# Reshaping a nanobody interface against ribonuclease VapC

A lone tryptophan stands out in this mostly helical site on ribonuclease VapC. It accompanies a cluster of other hydrophobic side chains, with acidic residues and arginines nearby. All structures and outcomes below were predicted by computer, and none was measured at the bench.

Target sequence: MIVLDTNVISELWKAEPDPNVLAWIDAQMVETLYLSTITIAELRFRLATMPEGKRRTIYQDRLEREVLPAFSGRVLPFDLDASQAYAKLMAQAKEAGKAIGKVEGYIAATAAARGLTVATRDTGPFEAAGLSVINPWDVSQ

Starting nanobody: QLQLVESGGGLVQAGGSMRLSCAASRNIKDKISGWHRQAPGKQRELVAKIGPYGSTYADSVKGRFTISRDNTKNTVYLQMNSLKVEDTAVYYCAAGTMFHFHSYWGQGTQVTVSS

The predicted pose of the binder on its target:
């Protein structure tokens, strides 16, 4: 059971995504994947700042009519349990001398509070904080 | 990793019908699948797509083309009725995820509509 960090989705929305990330997501069952409401907020914000036009409409349709329905029941809120996990995670990362961005920290805390793995590009700070993480860019073949 | 093979193309008279098939090498139940076409000198355009949550059609083919999928055979179909000369193109099968629709492409099949 894996929570997708926003950077994984951003990669997949490129015209030519990294082949390893494509192969990784293609190998997953959608039912085993989770999203954070924080990621949805970030994606909606990016789309709201795009110029009006066909490109914006395509990505809005993809998010609202394809992604969100596919993840019904698997979009996780940032709740009180996650707030406690956030404090622990960010304190452990700081103690280890590693920087975690606030948004990445909110997403990771949401996953940690539920014992879930995070898929993200930069795993080092999260590994140092004791989280279960994987990097779809580094998967062989 | 996922291979797509189109079949069913050929020559047809205007007003006629034709059915294209796209056989996938693996289960595509959770994939977004569909058809694009490219006429000579034009950019490739979406014709129709189908996913777990519905189908979408280009305006130019609405009411004439129907996309369907048989998940037990890993096959996507495009039924084309009331064909017009302007439907002449190479038709490509595509599949991917809801995050990236164009992960995999077939080799294409020629459809030629003559008057």
């Amino acid at each position: 059971m894996i929570v997708l960090d926003t950077n994984v989705i951003s990669e997949l929305w490129k015209a030519e995504p990294d082949p390893n990330v494509l192969a990784w997501i293609d190998a997953q069952m959608v039912e085993t994947l989770y999203l954070s409401t924080i990621t949805i907020a970030e994606l909606r914000f990016r789309l709201a700042t795009m110029p009006e036009g066909k490109r914006r409409t395509i990505y809005q349709d993809r998010l609202e009519r394809e992604v969100l329905p596919a993840f019904s029941g698997r979009v996780l809120p940032f709740d009180l349990d996650a707030s406690q996990a956030y404090a622990k995670l960010m304190a452990q990362a700081k103690e280890a001398g590693k920087a975690i961005g606030k948004v990445e920290g909110y997403i990771a805390a949401t996953a940690a509070a539920r014992g879930l793995t995070v898929a993200t590009r930069d795993t080092g700070p999260f590994e140092a904080a004791g989280l279960s993480v994987i990097n779809p860019w580094d998967v062989s073949q | 990793q996922l291979q797509l093979v189109e079949s069913g193309g050929g020559l047809v008279q205007a007003g006629g019908s034709m059915r294209l098939s796209c056989a996938a090498s693996r289960n595509i139940k959770d994939k977004i699948s569909g058809w694009h076409r490219q006429a000579p000198g034009k950019q490739r355009e979406l014709v129709a797509k189908i996913g777990p949550y519905g189908s979408t059609y280009a305006d130019s083919v609405k009411g004439r083309f129907t996309i369907s999928r048989d998940n037990t055979k890993n096959t996507v179909y495009l039924q084309m009725n009331s064909l017009k000369v302007e439907d002449t193109a190479v038709y490509y099968c595509a599949a991917g995820t809801m995050f990236h629709f164009h992960s995999y492409w077939g080799q294409g099949t020629q459809v030629t509509v003559s008057s």

Numbering runs sequentially along each chain, not by an antibody scheme, which makes that tryptophan target W13. All substitutions are in the binder, and the baseline is the best design so far.

In the starting model, binder F99 in CDR3 lay among target L4, I9, L12, I25, V67 and F71. Its neighbour M98 rested against target V30, E66 and V67.

## 1. I32V+F99W+H100A+Y104F

I32V+F99W+H100A+Y104F scored below the starting design and could not be placed reliably. Tryptophan may have crowded the hydrophobic cluster around binder position 99. The mutant also removed the groups through which binder H100 hydrogen-bonded to the target backbone at L12 and K14, and binder Y104 to target D26, so no single cause could be identified.

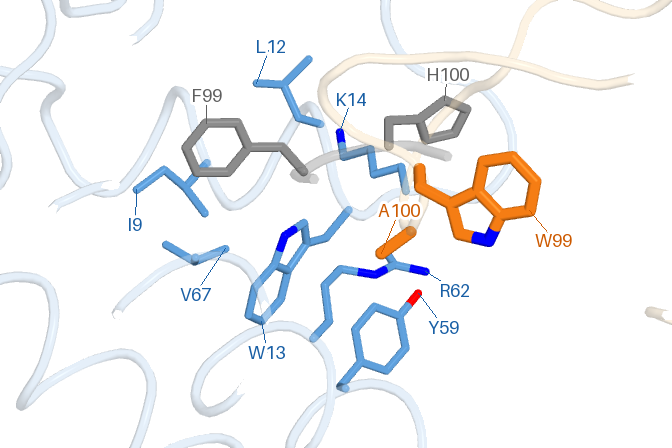
F99W and H100A laid onto the earlier pose near target L12, W13 and K14, with old side chains gray, new ones orange and target residues blue. The close-ups each come from a single predicted structure, whose polar contacts are dashed; the discussion ignores those that don't recur across predictions.

## 2. D30F+I32V+K49D+Y53F

D30F+I32V+K49D+Y53F was predicted to bind worse, and its position on the target was uncertain. It removed an acid near target E31, but also reversed the charge of binder K49, which had paired with target D61. That reversal is one plausible cost among several changes.

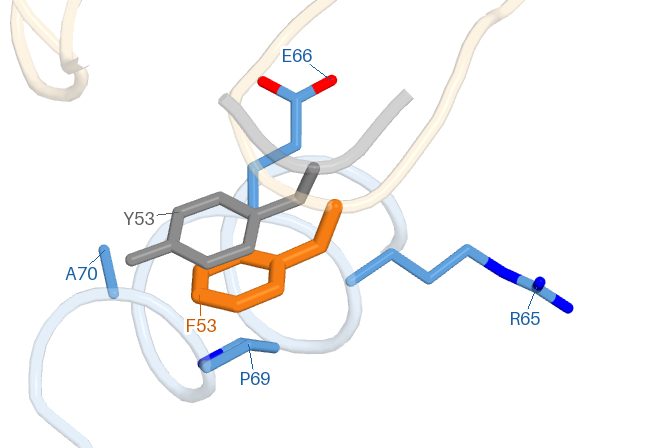
Y53F beside target R65, E66, P69 and A70.

## 3. Y53R+F99I+H100R+Y104L

By the model, Y53R+F99I+H100R+Y104L was less likely to bind. No dependable complex emerged. Every replaced ring had touched the target, including binder Y53 against target P69 and A70, and arginines or branched aliphatic groups may have been poor substitutes for those flat surfaces.

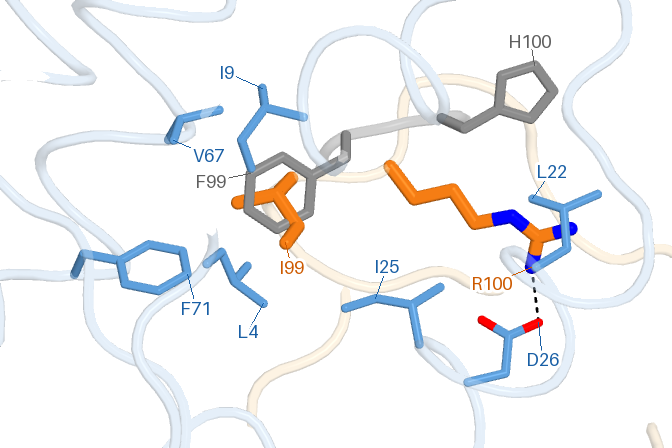
F99I and H100R near target I9, L22, I25 and F71.

## 4. D30G+Y53W+F99Y+Y104W

D30G+Y53W+F99Y+Y104W scored below the baseline, with no convincing binding geometry. Keeping the aromatic positions aromatic was not sufficient here. Tyrosine at binder position 99 would bring a hydroxyl into nonpolar surroundings, although the bulky tryptophans or flexible glycine could also have hurt.

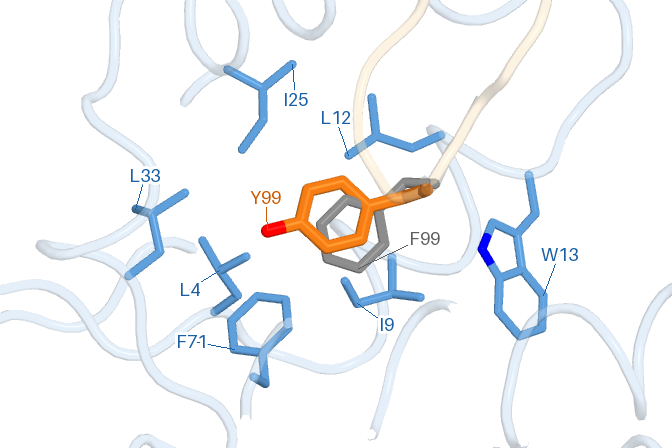
F99Y among target L4, I9, L12, I25 and F71.

## 5. G96R

The modelled interface improved with G96R, which became the baseline. This CDR3 glycine had made no lasting contact, whereas arginine formed a salt bridge with target E66, apparently worth the cost of approaching positively charged target R62. Nearby, binder M98 gained a backbone hydrogen bond to target R62, and binder F99 traded target L12 and V67 for V30. Binder K31 lost its salt bridge with target D26.

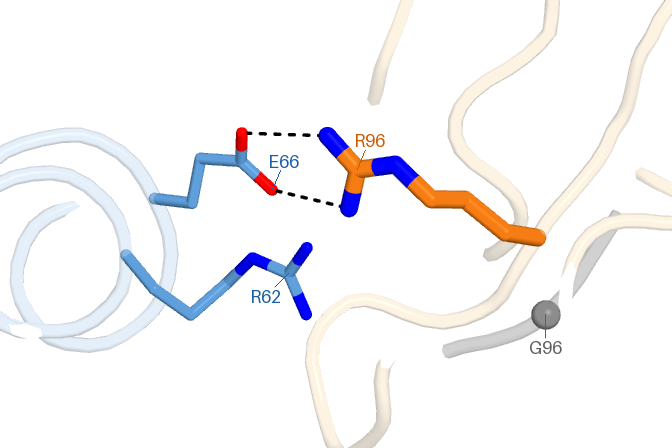
G96R with target R62 and E66.

## 6. I32V+M98I+H100T+F101D

I32V+M98I+H100T+F101D scored about level with the baseline and was not kept. Binder D101 paired with target R62, replacing the phenylalanine's packing against target W13, I58, Y59 and R62. Binder T100 stayed on target L12 but gave up L22 and D26, while binder I98 lay against target V67 and F71. Gains and losses may have cancelled.

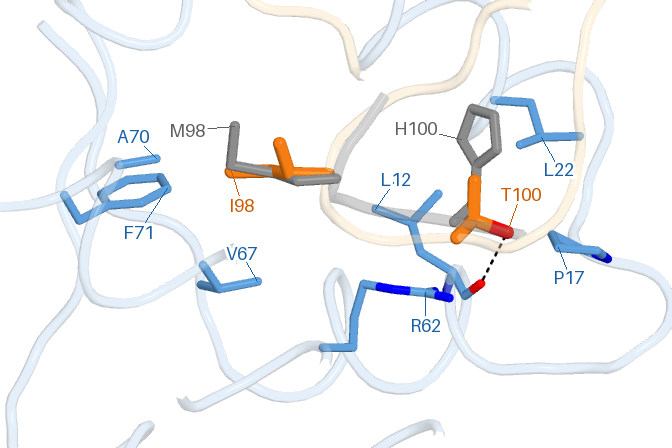
M98I and H100T near target L12, L22, V67 and F71.

## 7. D30T+M98L

D30T+M98L was expected to reduce affinity. In CDR1, threonine touched target M29 but lacked the aspartate's hydrogen bond to the backbone of target V30. Leucine reached target F71 while losing V30, V67 and a backbone hydrogen bond to target R62. Either substitution could have been responsible.

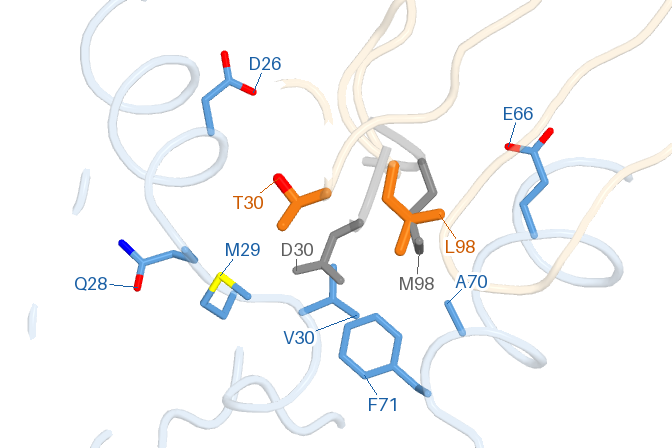
M98L and D30T near target M29, V30, E66 and F71.

## 8. K29Y+K31H+F99V+F101Q

K29Y+K31H+F99V+F101Q scored far below the baseline, and the model could not settle on a complex. The mutant removed binder K29, the salt-bridge partner of target E31, and both CDR3 phenylalanines. Small valine and polar glutamine probably left too much of the hydrophobic surface uncovered.

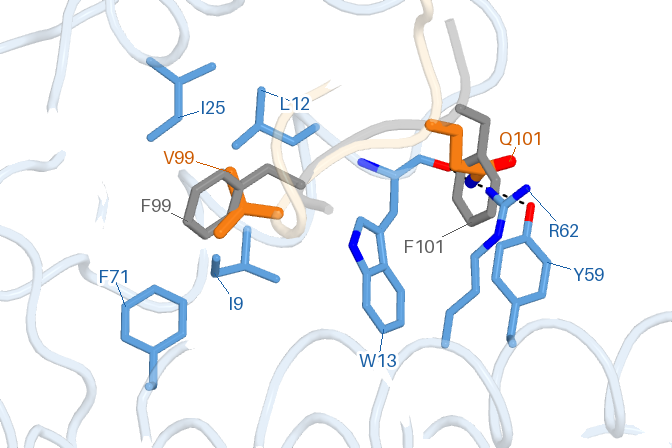
F99V and F101Q near target W13, I25, Y59 and F71.

## 9. K31F+T56D+T97N+F101D

K31F+T56D+T97N+F101D was predicted to bind better and was carried forward. Binder F31 lay against target D26, which the lysine had only grazed, and binder D56 made a new salt bridge with target R65. Binder N97 added hydrogen bonds to target D26 and the I25 backbone. Binder D101 exchanged ring packing for a hydrogen bond to target Y59 and a salt bridge with target R62. Together they seem to have matched the site's polar border better.

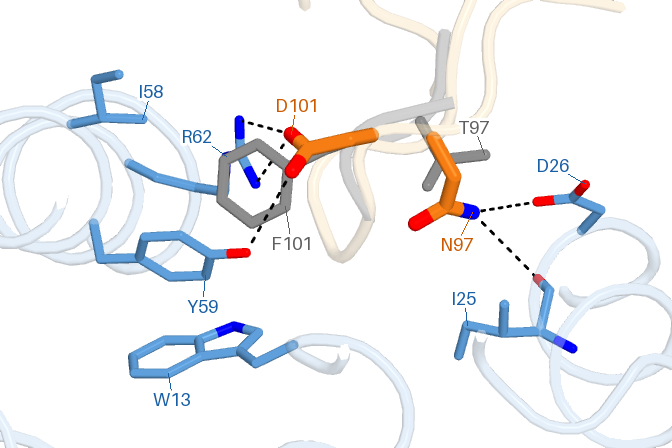
F101D and T97N with target I25, D26, Y59 and R62.

## 10. K29S+D30T

K29S+D30T scored above the baseline and replaced it. Serine gave up the lysine's salt bridge with target E31 but took over hydrogen bonding to the backbone of target V30, while threonine kept the packing there. This may explain why D30T was acceptable now: in mutant 7, nothing had replaced the aspartate's hydrogen bond.

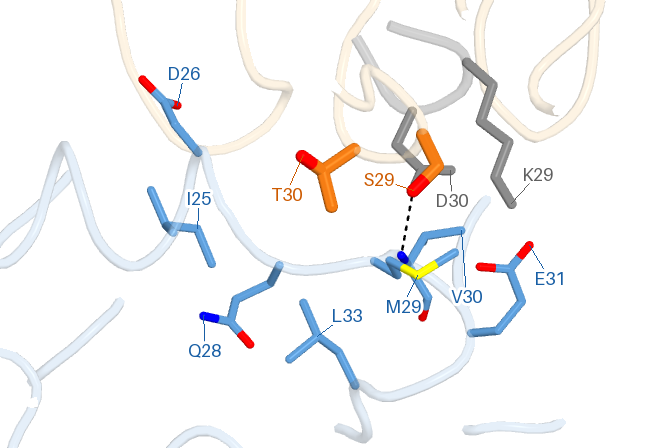
D30T and K29S beside target Q28, M29, V30 and E31.

## 11. Y53A+M98I+H102A+S103E

Predicted binding was essentially unchanged by Y53A+M98I+H102A+S103E, so the baseline stayed. Alanine still touched target P69, suggesting that the tyrosine ring was dispensable. Isoleucine retained target E66 and V67 but not A70, and binder positions 102 and 103 had no persistent contacts before or after.

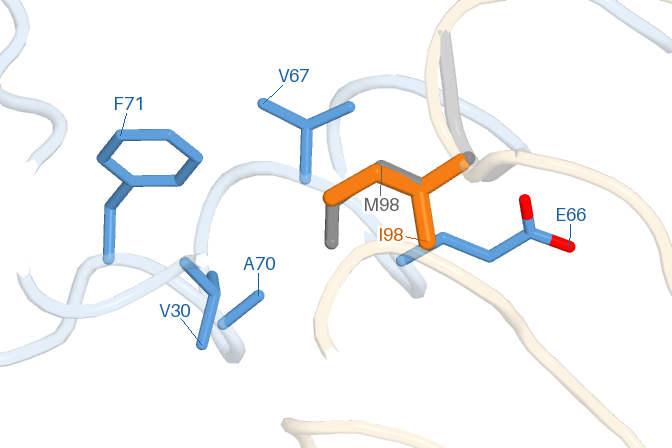
M98I near target E66, V67 and A70.

## 12. T30S+Y53V+M98D+D101I

With T30S+Y53V+M98D+D101I, the model judged binding far less likely and found no trustworthy arrangement. Aspartate at binder position 98 would put a negative charge beside target E66 and nonpolar V67. Isoleucine at 101 could not maintain the polar bonds to target Y59 and R62. Both are plausible contributors.

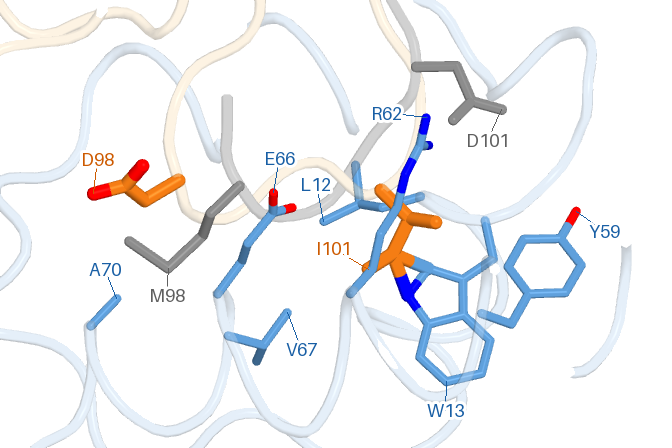
M98D and D101I near target Y59, R62, E66 and V67.

## 13. K49R+R96G+F99W+H102D

K49R+R96G+F99W+H102D was expected to reduce affinity sharply, and its placement was unreliable. R96G undid the substitution that had supplied the salt bridge with target E66, while F99W again enlarged a ring surrounded by hydrophobic residues. These are the likelier causes, since binder K49 and H102 had no stable contacts in the baseline.

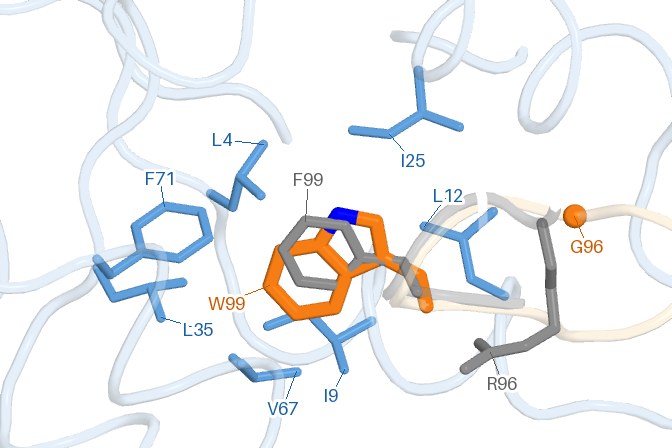
F99W and R96G with target L4, I9, L12, I25 and F71.

## 14. I32Y+Y53N+R96T+Y104K

The modelled interface deteriorated greatly with I32Y+Y53N+R96T+Y104K. Binder Y32 still met target E66, and binder N53 added hydrogen bonds to the target backbone at R65, E66 and A70. However, binder T96 and K104 disengaged, losing the salt bridge with target E66 and the hydrogen bond to target D26. Those losses apparently outweighed the new bonds.

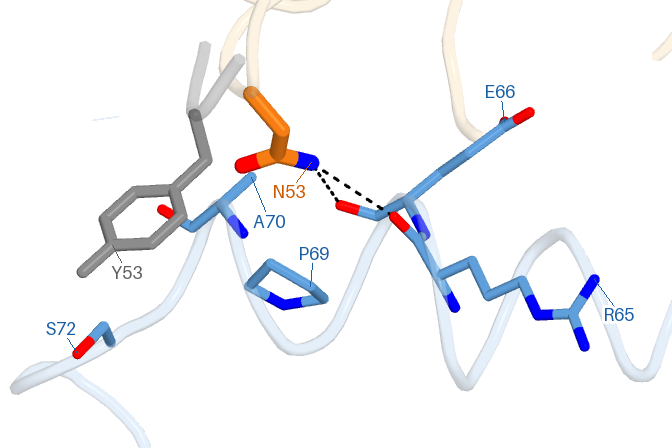
Y53N beside target R65, E66, P69 and A70.

## 15. S29W

S29W was predicted to bind worse. Tryptophan lay against target M29 and E31, abandoning the serine's packing and backbone hydrogen bond at target V30. This single substitution suggests that a small hydrogen-bonding group suits the target loop better than a large ring.

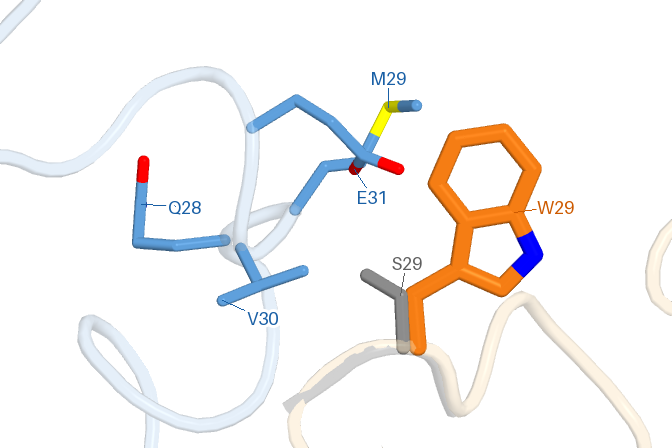
S29W beside target Q28, M29, V30 and E31.

## 16. I32V+Y53A+G54T+H102V

I32V+Y53A+G54T+H102V was expected to enhance affinity and became the baseline. Binder V32 and A53 preserved contact with target E66 and P69, respectively, while binder T54 only brushed target R65. Binder V102 reached target L22, which the histidine had not, and binder H100 gained a backbone hydrogen bond to target R62. The added hydrophobic contact is a reasonable explanation, but H102V was never tested alone.

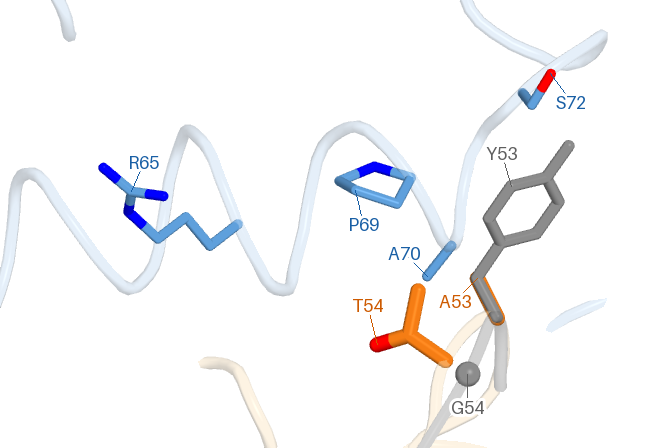
Y53A and G54T near target R65, P69 and A70.

## 17. D101N

D101N scored about the same as the baseline and was not adopted. Asparagine hydrogen-bonded to target R62, replacing the aspartate's salt bridge there and its bond to target Y59. A negative charge therefore seemed optional at this position.

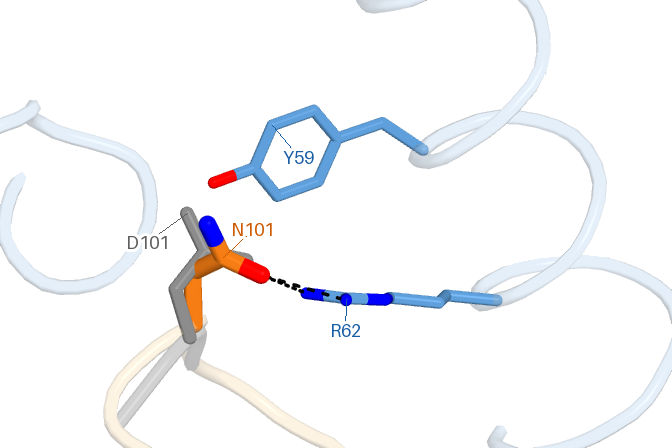
D101N with target Y59 and R62.

## The resulting design and what the target favors

Mutant 16 was the best overall and was predicted to bind far better than the starting nanobody. It accumulated K29S+D30T+K31F+I32V in CDR1, Y53A+G54T+T56D in CDR2 and G96R+T97N+F101D+H102V in CDR3.

Final nanobody: QLQLVESGGGLVQAGGSMRLSCAASRNISTFVSGWHRQAPGKQRELVAKIGPATSDYADSVKGRFTISRDNTKNTVYLQMNSLKVEDTAVYYCAARNMFHDVSYWGQGTQVTVSS

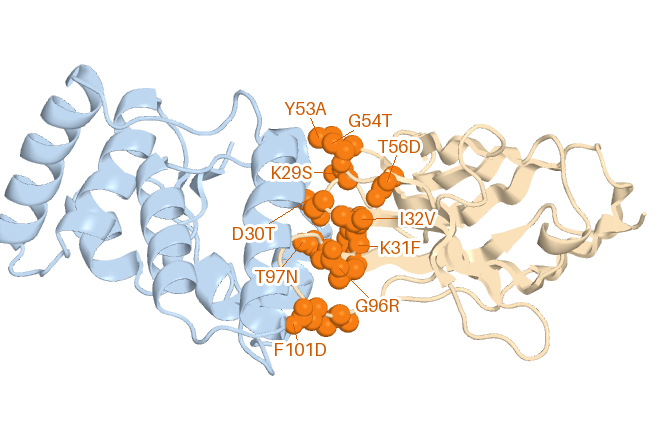
The final complex, with the target pale blue, the binder pale orange and side chains that differ from the start as orange spheres.

The predictions favor a hydrophobic centre supplied by CDR3. Binder F99 sat among target L4, I9, L12, I25, V67 and F71, flanked by binder M98 against target V67, A70 and F71 and binder H100 against target L12 and L22. Isoleucine appeared tolerable at position 98. Every mutant that replaced F99 scored lower, although each carried other substitutions too.

Around that centre, the predictions favor well-placed polar partners. The clearest evidence supports binder R96 opposite target E66, and binder S29 against the backbone of target V30. Binder N97, H100 and Y104 hydrogen-bonded to target D26, and either aspartate or asparagine at binder position 101 served target R62. Small nonpolar side chains sufficed at binder positions 32, 53 and 102.

The predictions argue against tryptophan at binder position 29 and against removing R96. More tentatively, because the evidence comes from combined substitutions, they discourage an acid at 98, loss of the hydrogen bond from 104, and anything larger, smaller or more polar than phenylalanine at 99.